# A minibinder against a Kaistia TfoX/Sxy protein

A histidine near the end of a target helix lay in the middle of this site, between a tryptophan one turn back and a proline in the following loop. The target was a TfoX/Sxy family DNA transformation protein from Kaistia, possibly a single domain of it, and the binder was an 89-residue helical minibinder. All structures and binding effects here, however plausible, were computed and not measured.

Target sequence: MSDRPIRLVPGIGPTTAGWLEAVDIRFESDLRRIGAVEAYWRLKHRDPDRVSLNALWCLYAVIEDIPMRAVDAESKSRLRAQLDSGNP

Starting binder: MKKEKKLFKELEKLIKIMIKTHEILLKIVTNEFDRKRLEFSLKYARIWLRALRKARKEGNFKEFKKLAKSVAFQYKFLKKLIKRIAEHQ

Structure prediction before any mutation:
């Protein structure tokens, strides 16, 4: 299966793609390997003024192959906990 | 002005201390999760030090303020990590 460049992955708009590329997450396989929480942590660490939690929800939705509106409060709480500790 | 030059010097000192803190923490962290985060964070601390030195030479106080915010965010990361390590004992 060919590995899509990150800007061609459904659910990733131009702004988020640029942020991911800047931290060397350039292909879909990179994002799936790193996971939403660690990808977001890198984005936020690089650019804390522009990167918001909406980016985390977006990345999670992409990896889970769900629409962003399907990311519910329980998932958001779990993702925030993972962000601080690394434990699911 | 003189106040701005002092602020550049103090932020440079802080970044240098934070770089040393990252290097120390890399010697004591025991898991890959913390190691990867520290390596990434250290990379950017070094980039910010170079950017700050350039901003100081150019008198670019707008860039100083941007860098100060990034350093503040990194400080919070280091503080949380140190607290977690201390609680592990």
């Amino acid at each position: 299966m060919s590995d899509r460049p990150i800007r061609l992955v459904p659910g990733i708009g131009p702004t988020t793609a640029g942020w991911l590329e800047a931290v060397d997450i350039r292909f879909e396989s990179d994002l799936r390997r790193i996971g939403a929480v660690e990808a977001y942590w890198r984005l936020k660490h690089r650019d804390p003024d522009r990167v918001s939690l909406n980016a985390l929800w977006c990345l999670y939705a992409v990896i889970e192959d769900i629409p962003m509106r399907a990311v519910d409060a329980e998932s958001k709480s779990r993702l925030r906990a993972q962000l601080d500790s690394g434990n699911p | 002005m003189k106040k701005e030059k002092k602020l550049f010097k103090e932020l440079e000192k802080l970044i240098k201390i934070m770089i040393k803190t990252h290097e120390i923490l890399l010697k004591i962290v025991t898991n890959e999760f913390d190691r990867k985060r520290l390596e990434f964070s250290l990379k950017y601390a070094r980039i910010w030090l170079r950017a700050l030195r350039k901003a100081r030479k150019e008198g670019n106080f707008k860039e100083f303020k941007k860098l100060a915010k990034s350093v503040a965010f990194q400080y919070k990361f280091l503080k949380k990590l140190i607290k977690r390590i201390a609680e592990h004992q």

The binder's second and third helices faced that histidine, H45, and its neighbors W41 and P48. Around them lay the target's acidic D24, E38, D49 and D84 and basic R42, K44 and R46. Each mutant was made from the running best, initially the starting binder, and compared with it. Replacements always refer to binder residues.

## The second helix and its neighbor

The first mutant combined F33W and Y44F. F33 had rested against the target's E38, S85 and G86, and Y44 against its R46. The pair ranked worse, and no reliable complex emerged. Tryptophan may have been too bulky for that edge, or the tyrosine hydroxyl may have mattered beside the arginine.

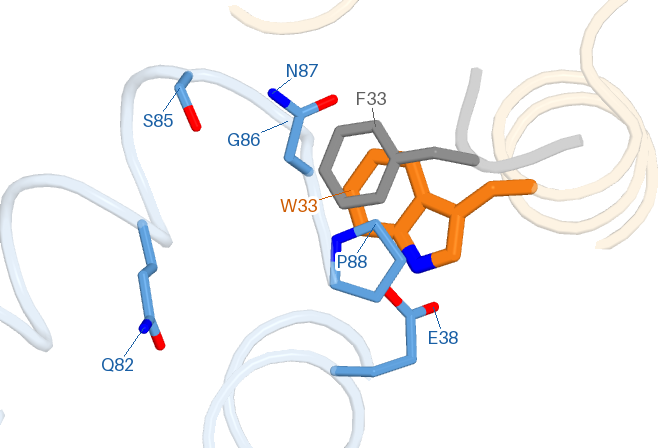
F33W near the target's E38, S85 and G86, with the old side chain gray, the new one orange and target residues blue. Throughout, dashed lines are the polar contacts of just the one model drawn; the description keeps to bonds found in a majority of the models.

R37Y came with F73N. R37 had formed a salt bridge with the target's E38, leaned on W41 and hydrogen-bonded to the L83 backbone, while F73 had covered the target's K44, H45 and P48. Predicted binding was far weaker, and the binder could not be placed with confidence. Tyrosine cannot supply the charge, and asparagine offers little nonpolar surface, so either could have been responsible.

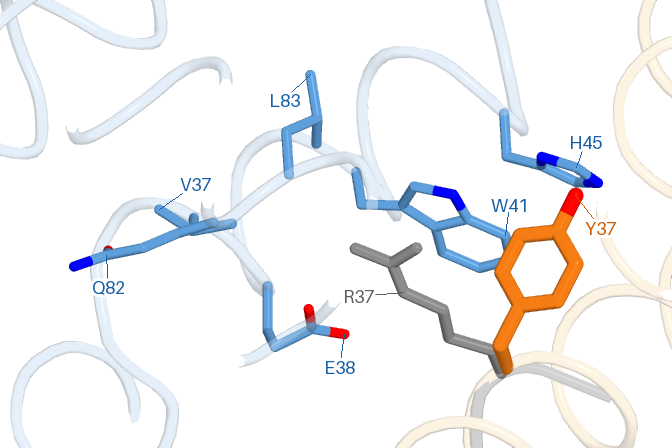
R37Y, laid onto the earlier design's pose, near the target's E38, W41 and L83.

S41A and F73M altered a serine hydrogen-bonded to the target's H45 and the ring on its other side. Together they were predicted to be severely damaging, leaving the binding mode unresolved. Methionine stayed hydrophobic, so the missing hydroxyl or the missing flat ring was a plausible cause.

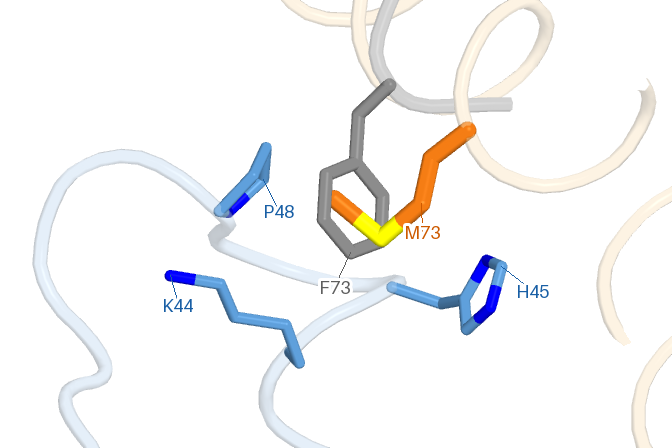
F73M beside the target's K44, H45 and P48.

The next mutant carried R37F and F73H, at the partner of the target's E38 and the ring over K44, H45 and P48. It ranked far worse and had no dependable pose. Histidine kept a ring, though a smaller and more polar one, and phenylalanine could make neither of the arginine's polar bonds.

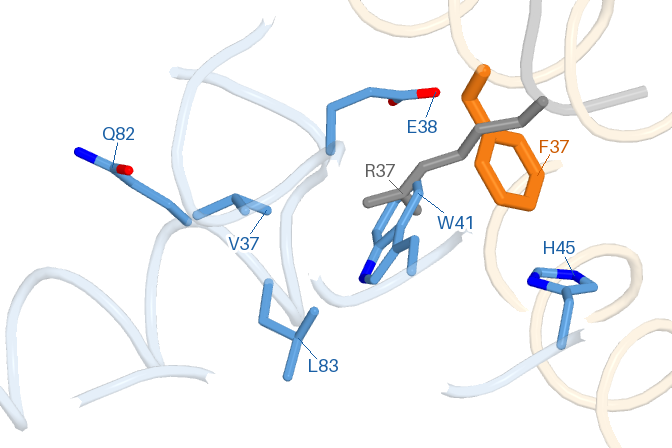
R37F among the target's E38, W41 and L83.

R37I and K43V replaced the residues that formed salt bridges with the target's E38 and D24, respectively. Predicted binding was much weaker, with no trustworthy complex. Short branched side chains cannot pair with acids and favor helices less. Position 37 had never changed alone, but no mutant lacking its arginine had held a pose, and the starting binder remained the running best.

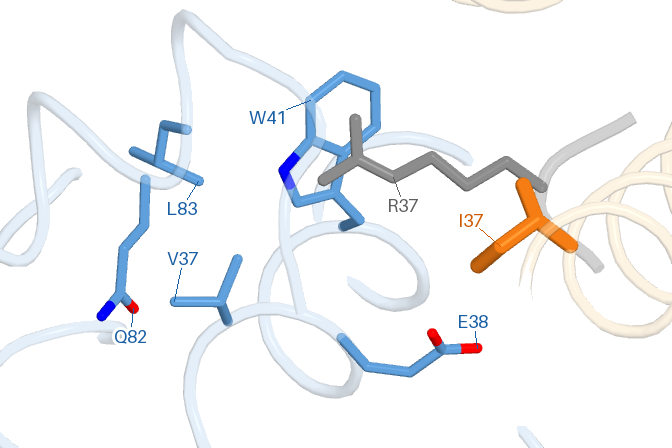
R37I near the target's E38, W41 and L83.

## The face around H45 and P48

S70V and Q74M both lay on the third helix, where S70 had grazed the target's P48 and Q74 had sat against H45. This mutant ranked better and became the running best. V70 settled against P48, whereas M74 only brushed H45. The binder's Y44 gained contact with the target's H45 and its W48 hydrogen-bonded to that residue's backbone, although its R37 and F40 lost contact with the target's W41. Valine probably suited the nonpolar proline ring, but the gain belonged to the pair.

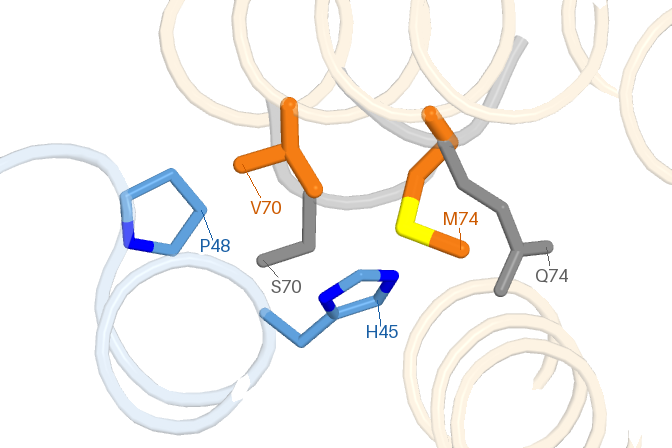
S70V and Q74M beside the target's H45 and P48.

F40G and V70H followed. F40 had lain across the target's V23, R42 and H45, and V70 against P48. The combination was predicted to be highly damaging, and no convincing arrangement was found. Glycine removed a large contact surface and may have loosened the helix, while histidine may have crowded the proline.

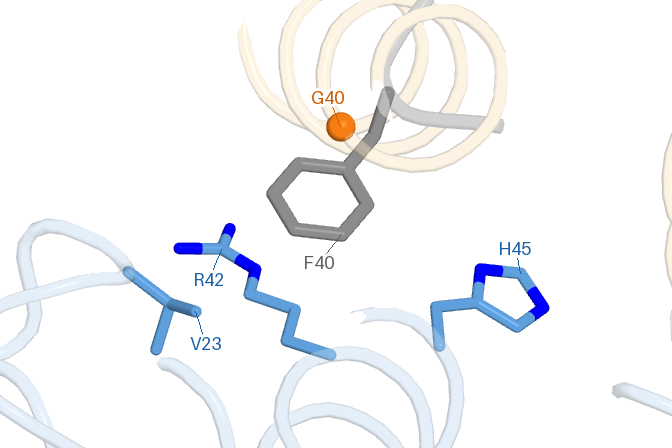
F40G near the target's V23, R42 and H45.

Three replacements came together in K66R, M74F and R84K. K66 had skimmed the target's D49 and M74 its H45, and R84 had hydrogen-bonded to the target's N87 and touched P88. Predicted binding was stronger, and all three were carried forward into the running best. In a shifted pose, F74 lay against the target's W41, K44 and H45, R66 hydrogen-bonded to the R46 backbone and touched P48, and K84 made only glancing contact with S85. The binder's R37 also regained the target's W41. A ring filling the space by the tryptophan and histidine and an arginine reaching a backbone carbonyl were both likely contributors, though neither was tested separately.

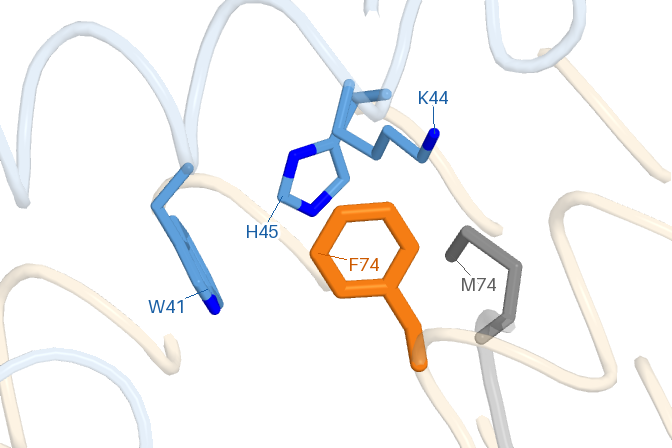
M74F beside the target's W41, K44 and H45.

R66F, V70S and F77Q changed the hydrogen-bond donor to the target's R46 backbone, the valine against H45 and P48, and a ring lying on W41 and L83. The mutant ranked far worse, with its placement left uncertain. Losing a polar anchor and two nonpolar contacts at once probably left the third helix too little to hold.

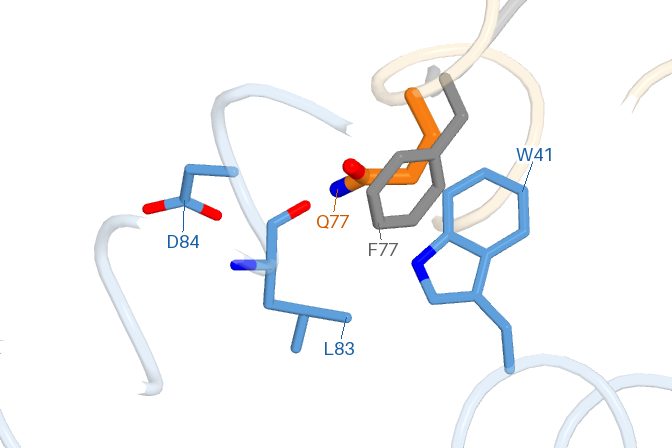
F77Q near the target's W41, L83 and D84.

## The P48 loop and positions away from the target

V70S was next paired with A72G, exchanging the valine against the target's H45 and P48 and an alanine outside the interface. Predicted binding was far weaker. S70 still touched P48 and hydrogen-bonded to the target's R46 backbone, but the binder's Y44 lost H45 and its bond to R46, and R66 lost P48. The new bond apparently did not compensate, and glycine may also have destabilized the helix.

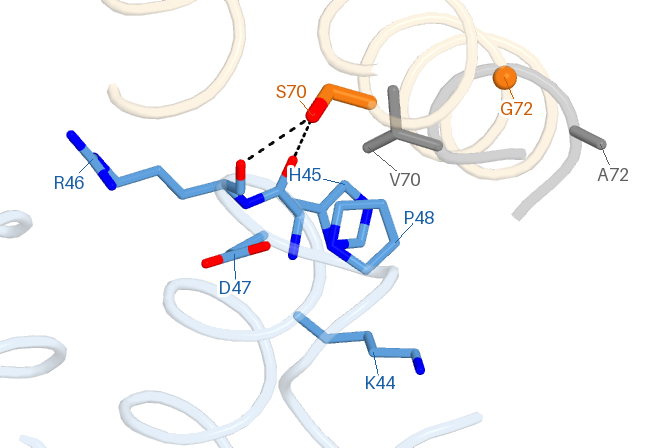
V70S and A72G, with the target's H45, R46 and P48.

In K2R, I47K and V70S, only the valine had been in regular contact with the target, at H45 and P48. The set was predicted to be very damaging. Serine kept only P48, and the binder's Y44, R66 and F74 came away from the target's H45, P48 and W41, respectively. The smaller side chain may have let its neighbors drift, or lysine at 47 may have disturbed the binder's own packing.

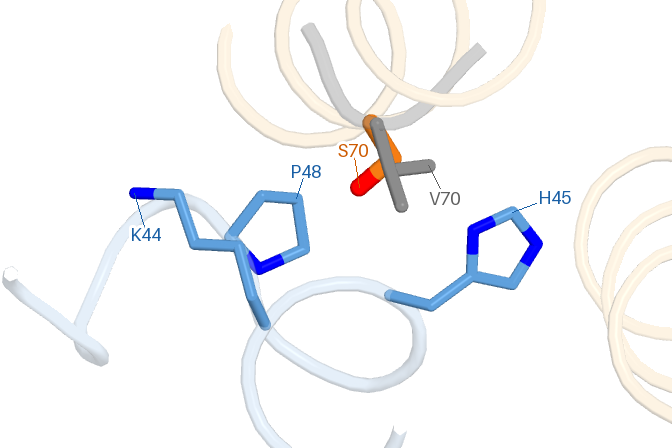
V70S beside the target's K44, H45 and P48.

I47K and V70S were then tried alone, at the same noncontacting isoleucine and the valine on the target's H45 and P48. This mutant also ranked far worse, so the drop did not require K2R. S70 merely grazed the target's R46 and P48, the binder's F40 and Y44 both left H45, and R66 again left P48.

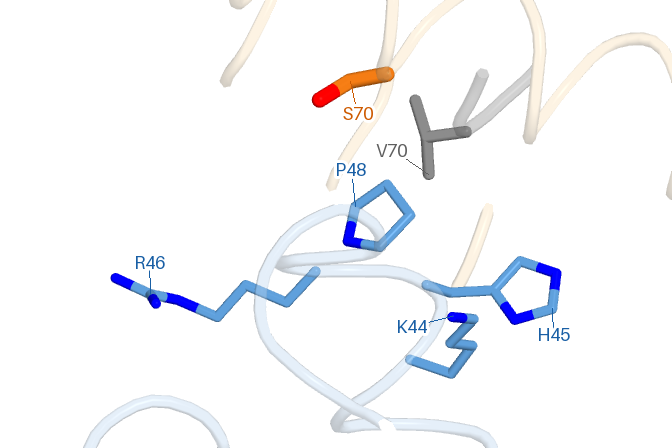
V70S with the target's K44, H45, R46 and P48.

F61Y and K69G replaced a phenylalanine away from the target and a lysine salt-bridged to its D49. Predicted binding became much weaker. G69 only brushed the target's P48, the binder's Y44 lost the target's R46, and the binder's R66 ended up close to that same positive charge. The lost bridge, a more flexible helix and charge repulsion could each have contributed.

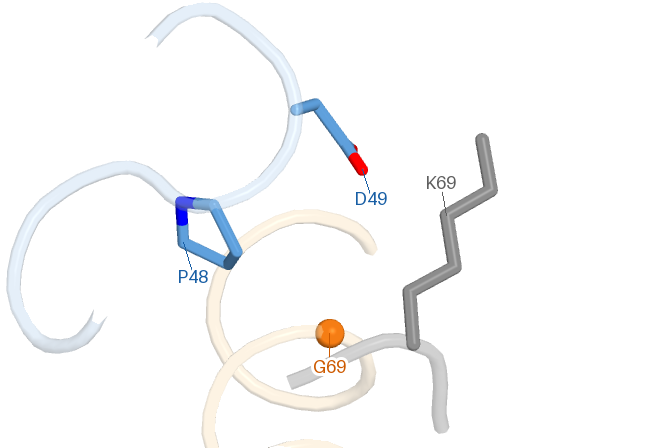
K69G near the target's P48 and D49.

W48D and V70S changed two residues that had touched the target's H45, the valine also reaching P48. The pair was predicted to be damaging. D48 formed a salt bridge with the target's R46 and S70 hydrogen-bonded to it, but the binder's Y44 lost its own bond there and its contact with H45, and R66 lost P48. The drop was milder than in the other V70S mutants, perhaps because the new bridge offset part of the loss.

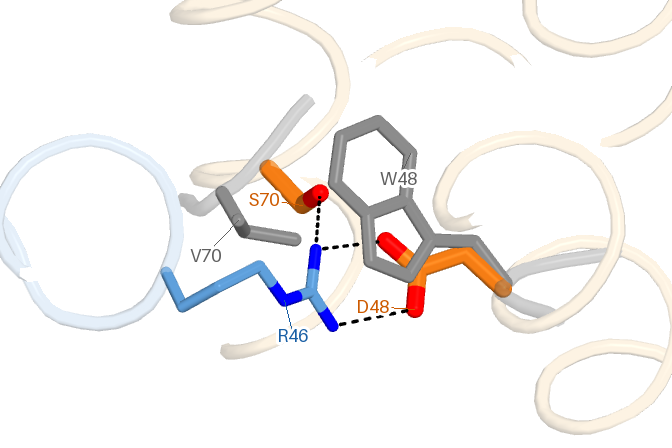
V70S and W48D near the target's R46, with the old binder laid onto the new pose.

T21I and A45G, both outside the interface, accompanied V70S at the contact with the target's H45 and P48. The result ranked far worse. S70 retained P48, yet the binder's Y44 slipped off H45 and R66 off P48, as in every V70S mutant with a defined pose. That pattern suggested that valine supported the surrounding contacts, although V70S never came alone and here glycine could have weakened the second helix.

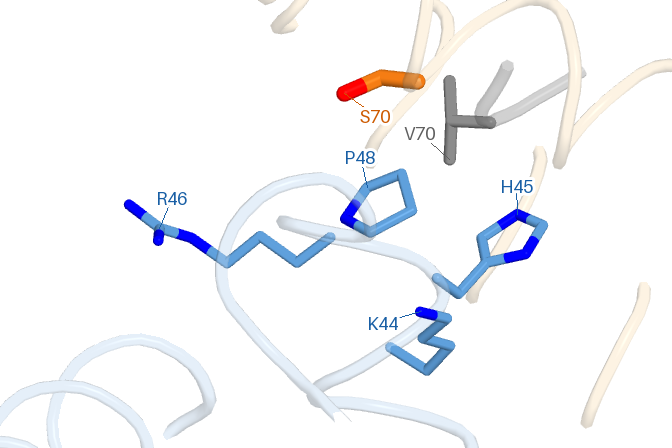
V70S alongside the target's K44, H45, R46 and P48.

## The rings along W41, H45 and R46

F40Y, Y44R and F74L altered three aromatic neighbors of the target's H45. F40 had also touched the target's V23, W41 and R42, Y44 had hydrogen-bonded to R46, and F74 had reached W41 and K44. Predicted binding was far weaker, and no credible complex formed. Arginine beside the target's R46 may have been repelled, with the added hydroxyl at 40 and lost ring at 74 as other possible costs.

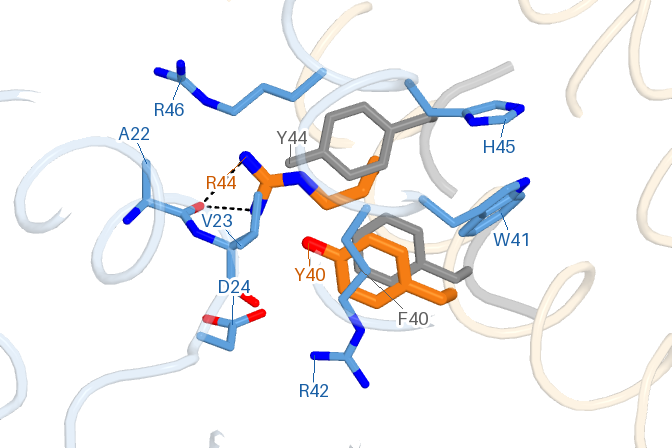
F40Y and Y44R near the target's V23, W41, R42, H45 and R46.

Next came K43I, K69L and F74H. K43 had no lasting partner by this stage, K69 paired with the target's D49, and F74 covered W41, K44 and H45. These replacements were predicted to be strongly damaging. The pose moved, L69 made no contact, and H74 touched only H45, hydrogen-bonding to its backbone. The binder's F40 and S41 lost their hold on that histidine. A new hydrogen bond seemed a poor exchange for broad ring contact and a salt bridge.

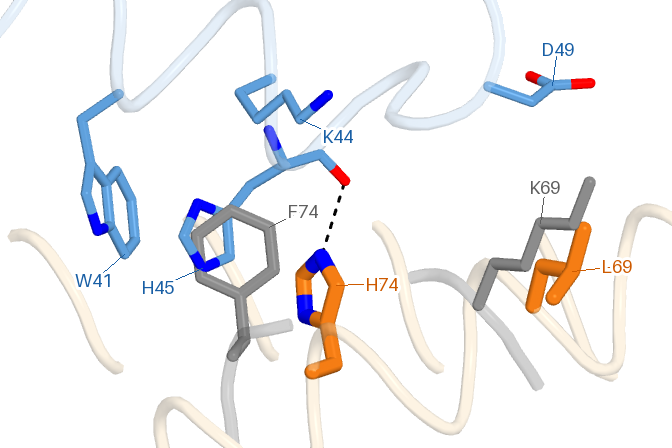
F74H and K69L with the target's W41, K44, H45 and D49.

F40V, Y44H and F73Y changed the ring spanning the target's V23, W41, R42 and H45, the tyrosine against H45 and R46, and the ring on K44. The mutant ranked far worse and could not be positioned reliably. Valine was probably too short to span that patch, though the other two replacements could have shared the cost.

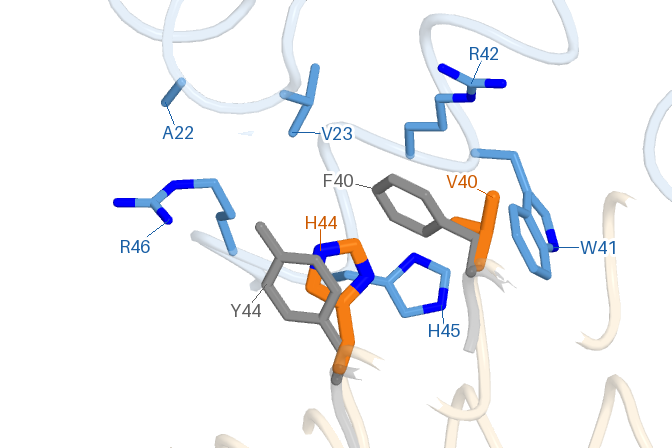
Y44H and F40V, laid onto the earlier design's pose, near the target's V23, W41, R42, H45 and R46.

M1S and Y44L replaced the noncontacting first residue and the tyrosine that touched the target's H45 and hydrogen-bonded to R46. Predicted binding was much weaker. L44 still touched both residues but could not make the bond, and the binder's F40, S41 and W48 all lost their interactions with H45. Since position 1 made no contact, Y44L was the likelier cause, suggesting that nonpolar bulk alone was not enough here.

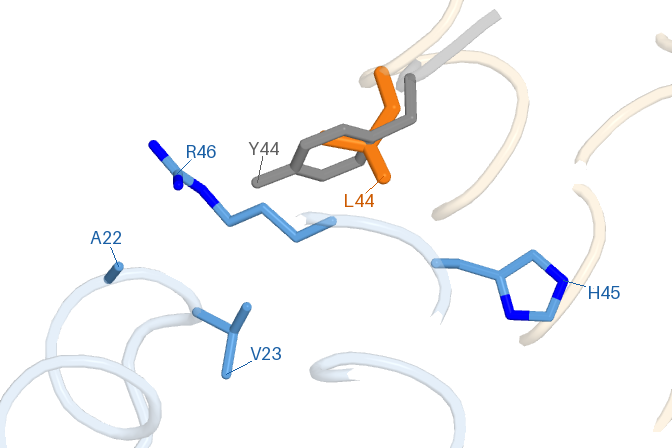
Y44L beside the target's A22, V23, H45 and R46.

## What the predictions favor at this site

The overall best carried K66R, S70V, Q74F (by way of methionine) and R84K. It ranked far better than the starting binder, and its interface was predicted with confidence.

Final binder: MKKEKKLFKELEKLIKIMIKTHEILLKIVTNEFDRKRLEFSLKYARIWLRALRKARKEGNFKEFKRLAKVVAFFYKFLKKLIKKIAEHQ

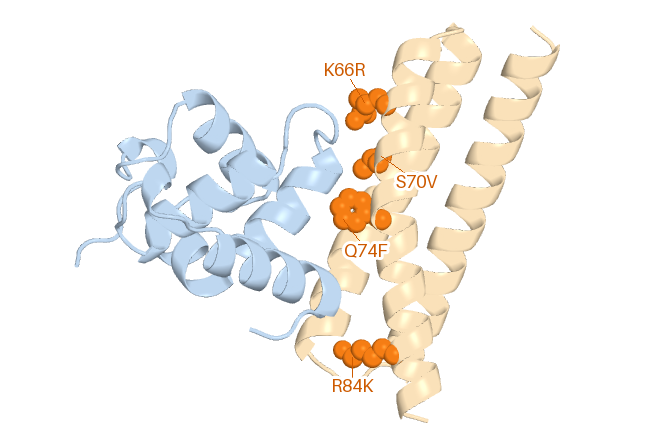
The final complex, with the target pale blue, the binder pale orange and side chains that differ from the start as orange spheres.

The predictions favored enclosing the target's H45 with the binder's F40, Y44, W48 and F74, a small hydrogen-bonding serine at 41, and a compact nonpolar valine at 70 that also met P48. Phenylalanines at binder positions 73 and 77 extended this surface over the target's K44, W41 and L83, and F33 covered the edge at E38 and G86. At 44, tyrosine offered both a ring and a hydrogen bond to the target's R46.

Around that center, the favored design placed long positive side chains: the binder's R37 at the target's E38, K69 at D49, K80 at D84, and R66 at the R46 backbone. Its K43 lacked a steady partner in the final pose.

The models argued against shrinking the central rings or making them polar, removing the charge at 37 or 69, returning 70 to serine, and putting glycine into the helices. New polar bonds did not rescue mutants that gave up packing around the target's H45. Because every mutant combined replacements, these preferences are inferences from patterns, and whether any of the designs binds remains unknown.